Antibody Fv design against the ribosome-associated translation inhibitor RaiA

The starting binder covers a loop near the N-terminus of RaiA from Chitinophagaceae, along with part of the neighbouring strands.

Target sequence: MKVNLKCLRFSPKEHLKEFVTEKVSKLERFDDKIISAEVTLSIQDGKHVDNKACDIRLVVPGNDLIVKKAATSFEAAILDNVETLQNLLNRKREKAVH

Starting Fv: VH: QVQLVQSGAEVKKPGSSVKVSCKASGGTLRNYDISWVRQAPGQGLEWMGWIIPAYRLTNYAQKFQGRVIITADESSNTAYMELNSLKSEDTAVYYCAKDNFPYDSSGSDDNNFYIDIWGQGTMVTVSS VL: DIVLTQTPLSLPVSLGDQASISCRSSQSLENEYGENQLHWYLQKPGQSPKLLIYKASNRASGVPDRFSGSGSGTDFTLKISRVEAEDLGVYFCSQNQGITPVTFGAGTKLELK

Predicted starting complex, target first:
């Protein structure tokens, strides 16, 4: 699975790039048909403490899976999105058994 | 070569609004971040805000927050800056400019956040 | 906002002189990669600004090598080794960190004595 990271108007630290790749790549364990993951990180305008946004689009056969989360850190937003995607992939796999 | 062509000069009354256009040629607006910068007569440069057209994401300077609206129309390849509740202090030349953006989302990018190409400027005069 | 202070505000020269312009930032412009996000522009009379130097010391395409930029952190300098008539105008420093507000110095007018 290919993981593409785009950061809007900031340069991520190496630790953050590695974190994205590590956590998002584990989604292959839940579905071996995933083609790629498109991860976009941005800092939302305003003064909210939860302004670190993560958008993930999983490219899969059929309809892509899209999840979006903002949190107090990019790492927290990424983990929440990965957990949500794990749940969605498990539900899709359970239906496909039929 | 990318070029930015702006709309013509305008004369406005206090309390009114102005909307300046900025058309990209030699490239696709979706591929550029656009900043707006103004210059009062005989004075320096003042950044107003930017837009990332591909993500419809804007950021405004605090001074203009609530008065400025920056938009982009991909079908006409044109960015816009609207400034409301005009005052005589808003008399200036208004520039749109190509602000740098990350290359091809293939991982670690250049940290090249700088304005490189400027429009020709639009004079806006606010007088009674 | 990051404040940029340029000195001098006016710099009278004769053609062929060496010129030096200072830009001081209220905070470090160096990112975690050691890159200084300080840029120089020239605005000739009646024209839009044009990029001269990006990231403190890199000449933009087509900029003559008589222009050089230096400095790091909070203190930056633009030098012109031999001023030509086409170099006359107003020089601005600018900082751009991506997300935070872009700011400019007040400008330095390079003009004939």
């Amino acid at each position: 699975m290919k993981v593409n990271l785009k950061c809007l108007r900031f340069s991520p630290k190496e630790h953050l790039k590695e974190f994205v790749t590590e956590k998002v790549s584990k989604l292959e364990r839940f579905d071996d048909k995933i083609i790629s993951a498109e991860v976009t990180l941005s800092i939302q305008d305003g003064k909210h403490v939860d302004n670190k946004a993560c958008d993930i689009r999983l490219v899969v056969p059929g309809n892509d899976l899209i999840v979006k989360k903002a949190a107090t850190s990019f790492e927290a937003a990424i983990l929440d999105n990965v957990e949500t995607l794990q749940n969605l992939l498990n539900r899709k796999r359970e239906k496909a058994v039929h | 070569q990318v070029q930015l062509v702006q709309s013509g000069a305008e004369v406005k009354k206090p309390g009114s609004s102005v909307k300046v256009s900025c058309k990209a040629s030699g490239g696709t607006l979706r591929n550029y971040d656009i900043s707006w910068v103004r210059q009062a007569p005989g004075q320096g440069l003042e950044w107003m805000g930017w837009i990332i057209p591909a993500y419809r994401l804007t950021n405004y300077a605090q001074k203009f927050q609530g008065r400025v609206i920056i938009t982009a129309d991909e079908s006409s390849n044109t960015a816009y800056m609207e400034l409301n509740s005009l005052k005589s202090e808003d008399t200036a030349v208004y520039y749109c400019a190509k602000d740098n953006f990350p290359y091809d989302s293939s991982g670690s990018d250049d940290n090249n956040f700088y304005i490189d190409i400027w429009g020709q400027g639009t004079m806006v005069t606010v007088s009674s | 906002d990051i404040v940029l202070t340029q000195t001098p505000l006016s710099l009278p020269v004769s053609l062929g002189d060496q010129a030096s312009i200072s830009c001081r930032s209220s905070q470090s412009l160096e990112n975690e990669y050691g890159e200084n996000q300080l840029h120089w522009y020239l605005q000739k009379p009646g024209q839009s600004p044009k990029l001269l130097i990006y990231k403190a010391s890199n000449r933009a395409s087509g900029v003559p090598d008589r222009f050089s930029g230096s400095g790091s952190g909070t203190d930056f300098t633009l030098k012109i080794s031999r001023v030509e008539a086409e170099d006359l105008g107003v020089y601005f420093c600018s900082q751009n960190q991506g997300i935070t507000p872009v700011t400019f110095g007040a400008g330095t007018k390079l003009e004939l004595k």

Numbering is sequential along each chain. Binder residues are labelled heavy or light, and unlabelled residues are the target's. The structures and binding effects described here are all computed, not measured.

Candidate 1. Heavy F113→Y changes a CDR-H3 ring lying against R9 and F10, and light N96→G removes a CDR-L3 side chain that grazes R9. The model says the pair likely diminishes binding. No reliable pose emerges, so the cause is uncertain, though both replacements alter the surroundings of R9.

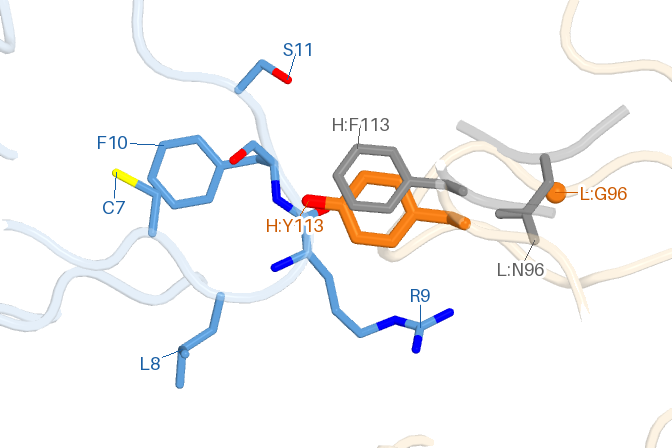
Heavy F113→Y and light N96→G near R9, F10 and S11, with old side chains gray, new ones orange and target residues blue. Each close-up shows one of several predicted models, with close polar atoms joined by dashes; the description keeps to bonds found in a majority of the models.

Candidate 2. Heavy D99→G removes a CDR-H3 salt bridge to R9, while heavy S105→L enlarges a residue that brushes L5 and K6. The variant is predicted to bind worse than the parent sequence. Its placement is uncertain, but the lost charge pairing is a plausible cost.

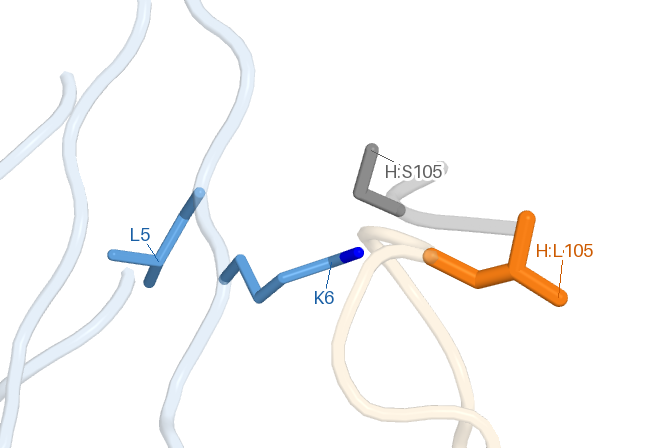
Heavy S105→L beside L5 and K6, overlaid on the parent pose.

Candidate 3. Heavy G107→I adds a side chain where there is no steady contact, and light E32→Y changes a CDR-L1 residue resting on K13. In the modelled complex, binding seems about the same. Heavy I107 reaches K17 and light Y32 still rests on K13, so extra contact need not bring a gain. The parent sequence stays.

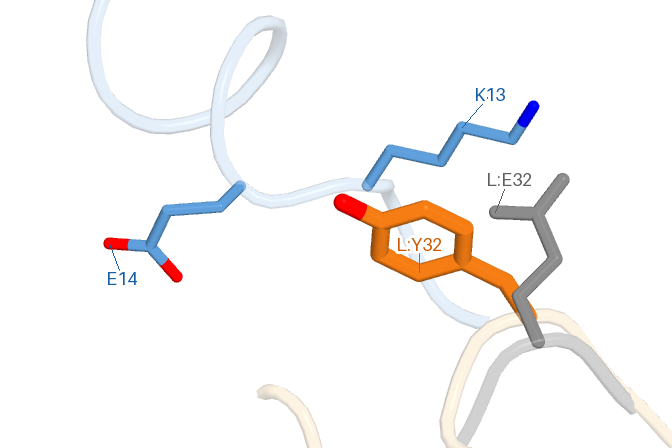
Light E32→Y beside K13 and E14.

Candidate 4. Heavy I52→V shortens a CDR-H2 side chain touching L8 and R9, and heavy D99→F replaces the salt-bridging aspartate. This binder underperforms the parent sequence in predicted binding. It has no dependable pose. A phenyl ring cannot balance the charge of R9, and valine may cover L8 less well.

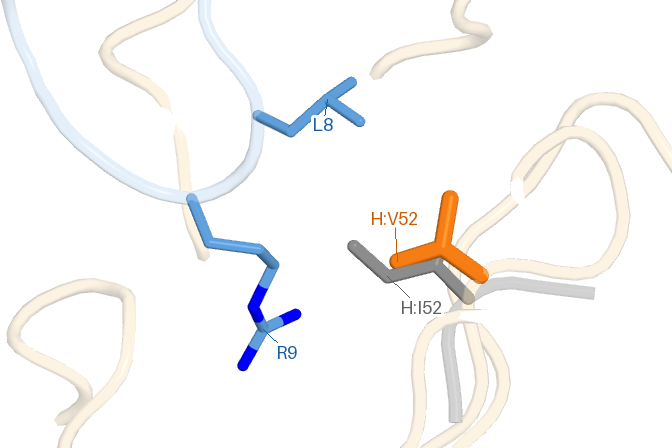
Heavy I52→V next to L8 and R9.

Candidate 5. Heavy Y55→V removes a CDR-H2 ring lying on L8 and T40, and heavy D99→L again replaces the acid paired with R9. Against the target, the variant is computed to perform worse. The model cannot place it confidently. Leucine is close to aspartate in size but uncharged, so filling the space may not be enough.

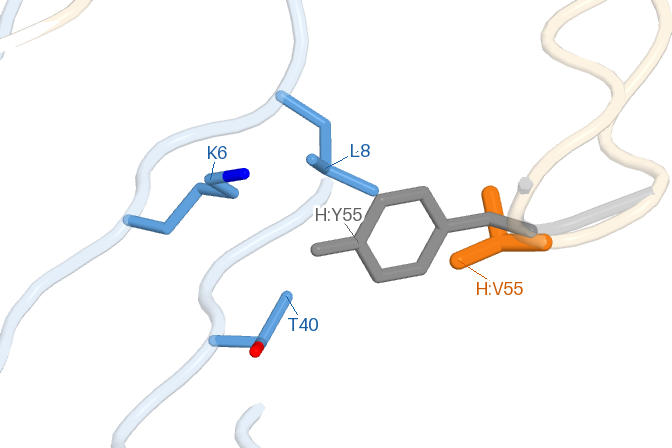
Heavy Y55→V near K6, L8 and T40, overlaid on the parent pose.

Candidate 6. Heavy Y55→H puts a smaller, more polar ring over L8 and T40, with heavy D99→F at the R9 salt bridge. From what the model says, binding likely weakens. The pose is again unresolved. Every candidate lacking heavy D99 has fared worse, which points to its charge, although each carries a second replacement.

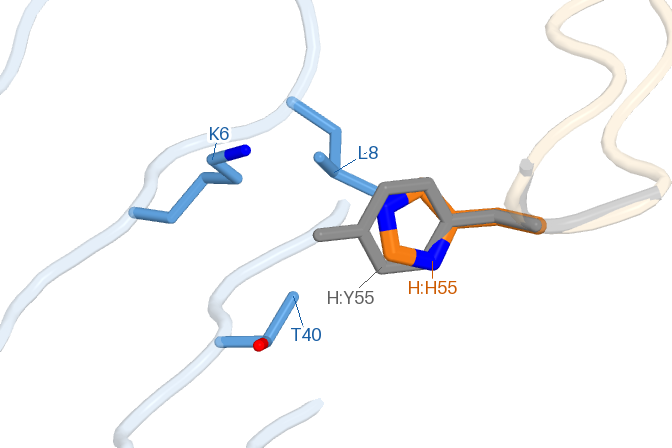
Heavy Y55→H near K6, L8 and T40, overlaid on the parent pose.

Candidate 7. Heavy W50→V removes an indole that lies against R9, and heavy G107→P stiffens CDR-H3 at a position with no stable contact. The prediction has this variant binding worse than the parent sequence, with no trustworthy pose. Arginine may need the broad aromatic face, or proline may distort the loop.

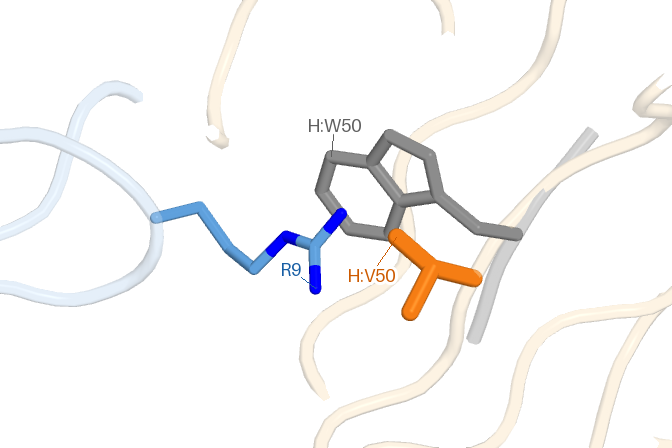
Heavy W50→V beside R9.

Candidate 8. Heavy F113→L replaces the ring against R9 and F10, and light I99→P changes a CDR-L3 residue touching R9, F10 and I43. Modelled with the target, this is seemingly a weaker binder. No clear pose forms, perhaps because both replacements reshape the nonpolar wall around R9.

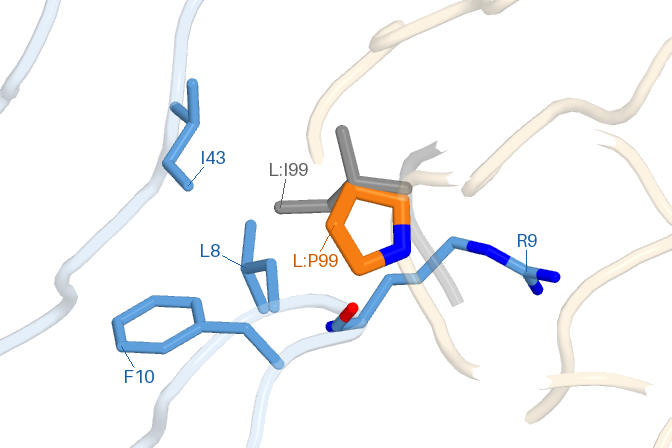
Light I99→P among L8, R9, F10 and I43.

Candidate 9. Heavy S105→L adds bulk at a glancing contact with L5 and K6, and light N96→Y does so at the edge of R9. The variant falls short of the parent sequence in predicted binding. Crowding at either site is possible, but without a settled pose the reason stays open.

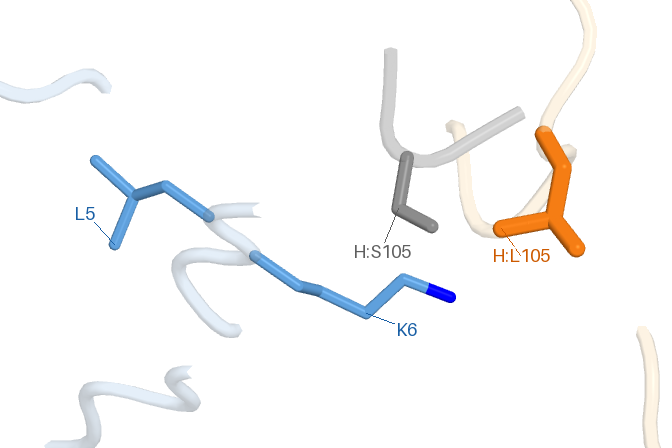
Heavy S105→L near L5 and K6, superposed on the parent pose.

Candidate 10. Heavy I52→L shifts the branching of a side chain against L8 and R9, and heavy N59→H changes a CDR-H2 residue that only skims D45. The variant is computed to perform far better and becomes the parent sequence. Heavy L52 keeps the same partners. Heavy H59 hydrogen-bonds to the I43 backbone and lies against D45, while the backbone of heavy Y60 gains a hydrogen bond to D45. Light I99 loses F10. The new contacts suggest that histidine secures a second anchor, though it is not tested alone.

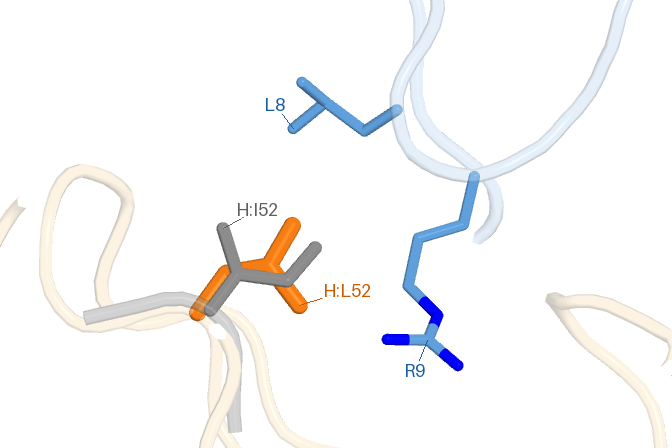
Heavy I52→L against L8 and R9.

Candidate 11. Heavy Y55→D puts a charge where the ring meets L8 and T40, and light I99→F enlarges the residue against R9 and I43. The model says binding likely drops sharply. No convincing pose remains. Aspartate is a poor partner for leucine, and phenylalanine may not fit the isoleucine's space.

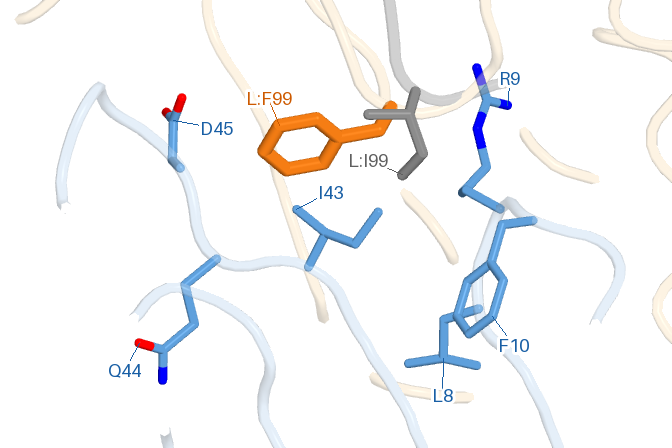
Light I99→F near R9, F10, I43 and D45.

Candidate 12. Heavy Y55→F removes the hydroxyl from the ring on L8 and T40, heavy H59→N reverts the contact with I43 and D45, and light I99→D puts an acid against R9 and I43. Predicted binding is far worse than for the parent sequence, and the pose is indeterminate. An acid near R9 may not help if it costs nonpolar packing, but any of the three could be responsible.

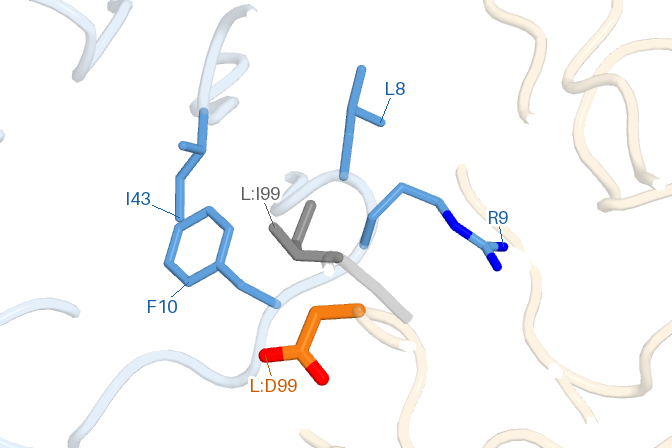
Light I99→D near L8, R9, F10 and I43.

Candidate 13. Heavy L57→I reshapes a CDR-H2 contact with L8, and heavy H59→N withdraws the histidine from I43 and D45. In the model, this is seemingly a weaker binder. Heavy I57 only grazes L8, heavy N59 holds no steady contact, heavy Y60 loses its bond to D45, and heavy Y55 leaves T40. Heavy P102 gains L8, and heavy Y103 gains L5 and a backbone bond with C7, apparently without making up the loss. This supports the histidine anchor, though heavy I57 may share the cost.

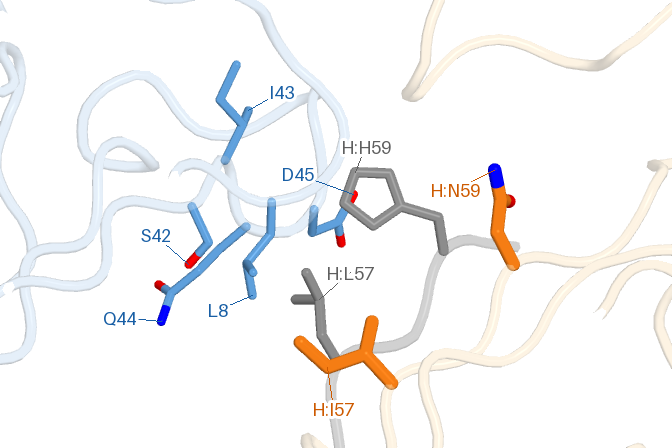
Heavy H59→N and heavy L57→I near L8, I43 and D45.

Candidate 14. Heavy S106→W adds a large ring at a CDR-H3 position with no steady contact, and light N96→D changes a residue that now hydrogen-bonds to R9. This binder outperforms the parent sequence in predicted binding and replaces it. Light D96 forms a salt bridge with R9, while heavy W106 just reaches L5. Adding charge with little change in shape may explain the gain, and would fit the poorer results with glycine and tyrosine there. Neither replacement is isolated.

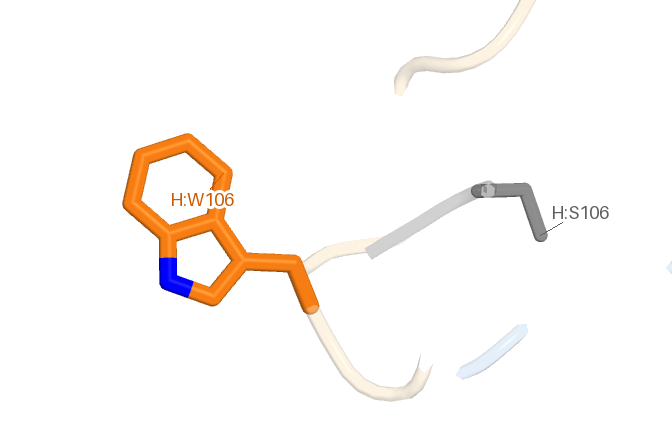
Heavy S106→W with the earlier binder overlaid on the variant's pose, where no target residue is close enough to be drawn.

Candidate 15. Heavy L52→I restores the original residue against L8 and R9, while heavy D110→M and heavy I115→L change CDR-H3 positions with no lasting target contact. The variant is computed to perform better and becomes the parent sequence. Heavy I52 keeps the same partners, and heavy M110 and heavy L115 still make no steady contact. Heavy W106, however, gains a backbone-to-backbone hydrogen bond with L5. The loop may settle better along this strand, but the contacts do not show which replacement helps.

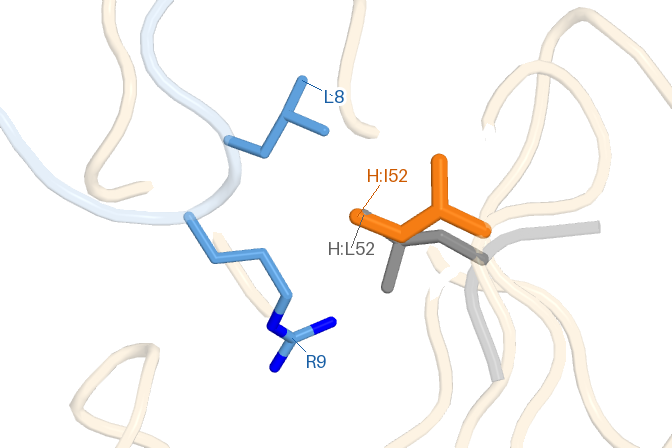
Heavy L52→I against L8 and R9.

Candidate 16. Heavy I52→V trims the contact with L8 and R9, and light G98→L adds a side chain where the CDR-L3 backbone hydrogen-bonds to R9. From what the model says, binding likely falls a long way. No reliable pose is found. Leucine may crowd R9 or disfavor a backbone shape that glycine allows, and valine may again be too short.

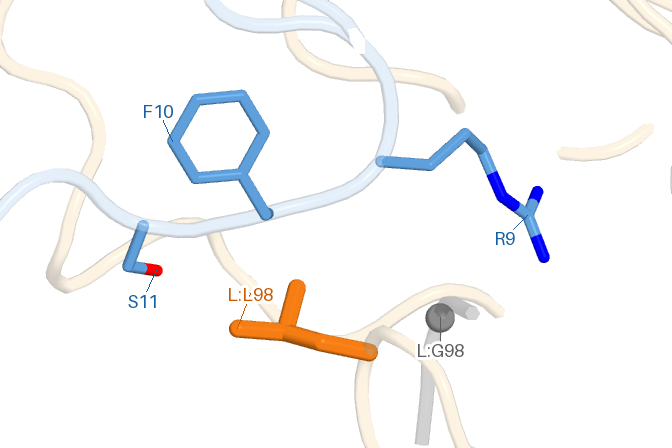
Light G98→L near R9, F10 and S11.

The best design is candidate 15, predicted to bind far better than the start and modelled with a confident interface. It carries heavy N59→H, heavy S106→W, heavy D110→M, heavy I115→L and light N96→D.

Final Fv: VH: QVQLVQSGAEVKKPGSSVKVSCKASGGTLRNYDISWVRQAPGQGLEWMGWIIPAYRLTHYAQKFQGRVIITADESSNTAYMELNSLKSEDTAVYYCAKDNFPYDSWGSDMNNFYLDIWGQGTMVTVSS VL: DIVLTQTPLSLPVSLGDQASISCRSSQSLENEYGENQLHWYLQKPGQSPKLLIYKASNRASGVPDRFSGSGSGTDFTLKISRVEAEDLGVYFCSQDQGITPVTFGAGTKLELK

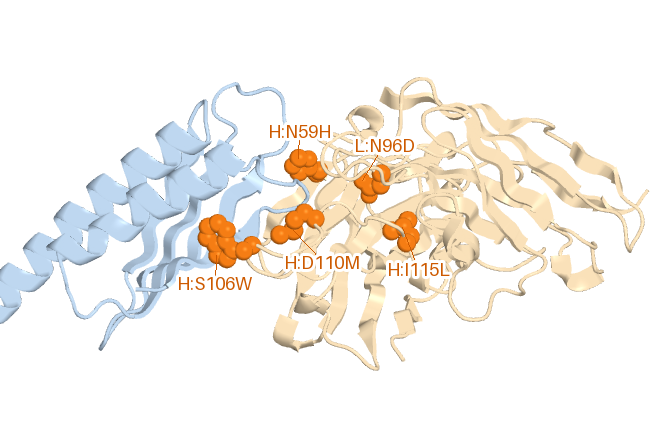
The final complex, with the target pale blue, the binder pale orange and side chains that differ from the start as orange spheres.

The predictions favor a binder that encloses R9. Acids at heavy D33, heavy D99 and light D96 pair with its charge, the light G98 backbone hydrogen-bonds to it, and heavy W50, heavy F113 and light I99 supply aromatic and aliphatic walls. Neighbouring L8 takes nonpolar cover from isoleucine or leucine at heavy 52, together with heavy Y55, heavy L57 and heavy Y103. In the final model, heavy Y55 also hydrogen-bonds to K6, as heavy N111 does to S11.

The favored design extends beyond this loop in two places. Heavy H59 and the heavy Y60 backbone hold the I43 to D45 stretch, while heavy W106 pairs its backbone with L5 and lies against V3, L5 and K17. The predictions disfavor candidates that remove the heavy D99 charge, shrink heavy W50 or heavy I52, revert heavy H59, or replace heavy Y55, heavy F113, light G98 or light I99. Because replacements always come in combination, these preferences are inferred rather than established position by position.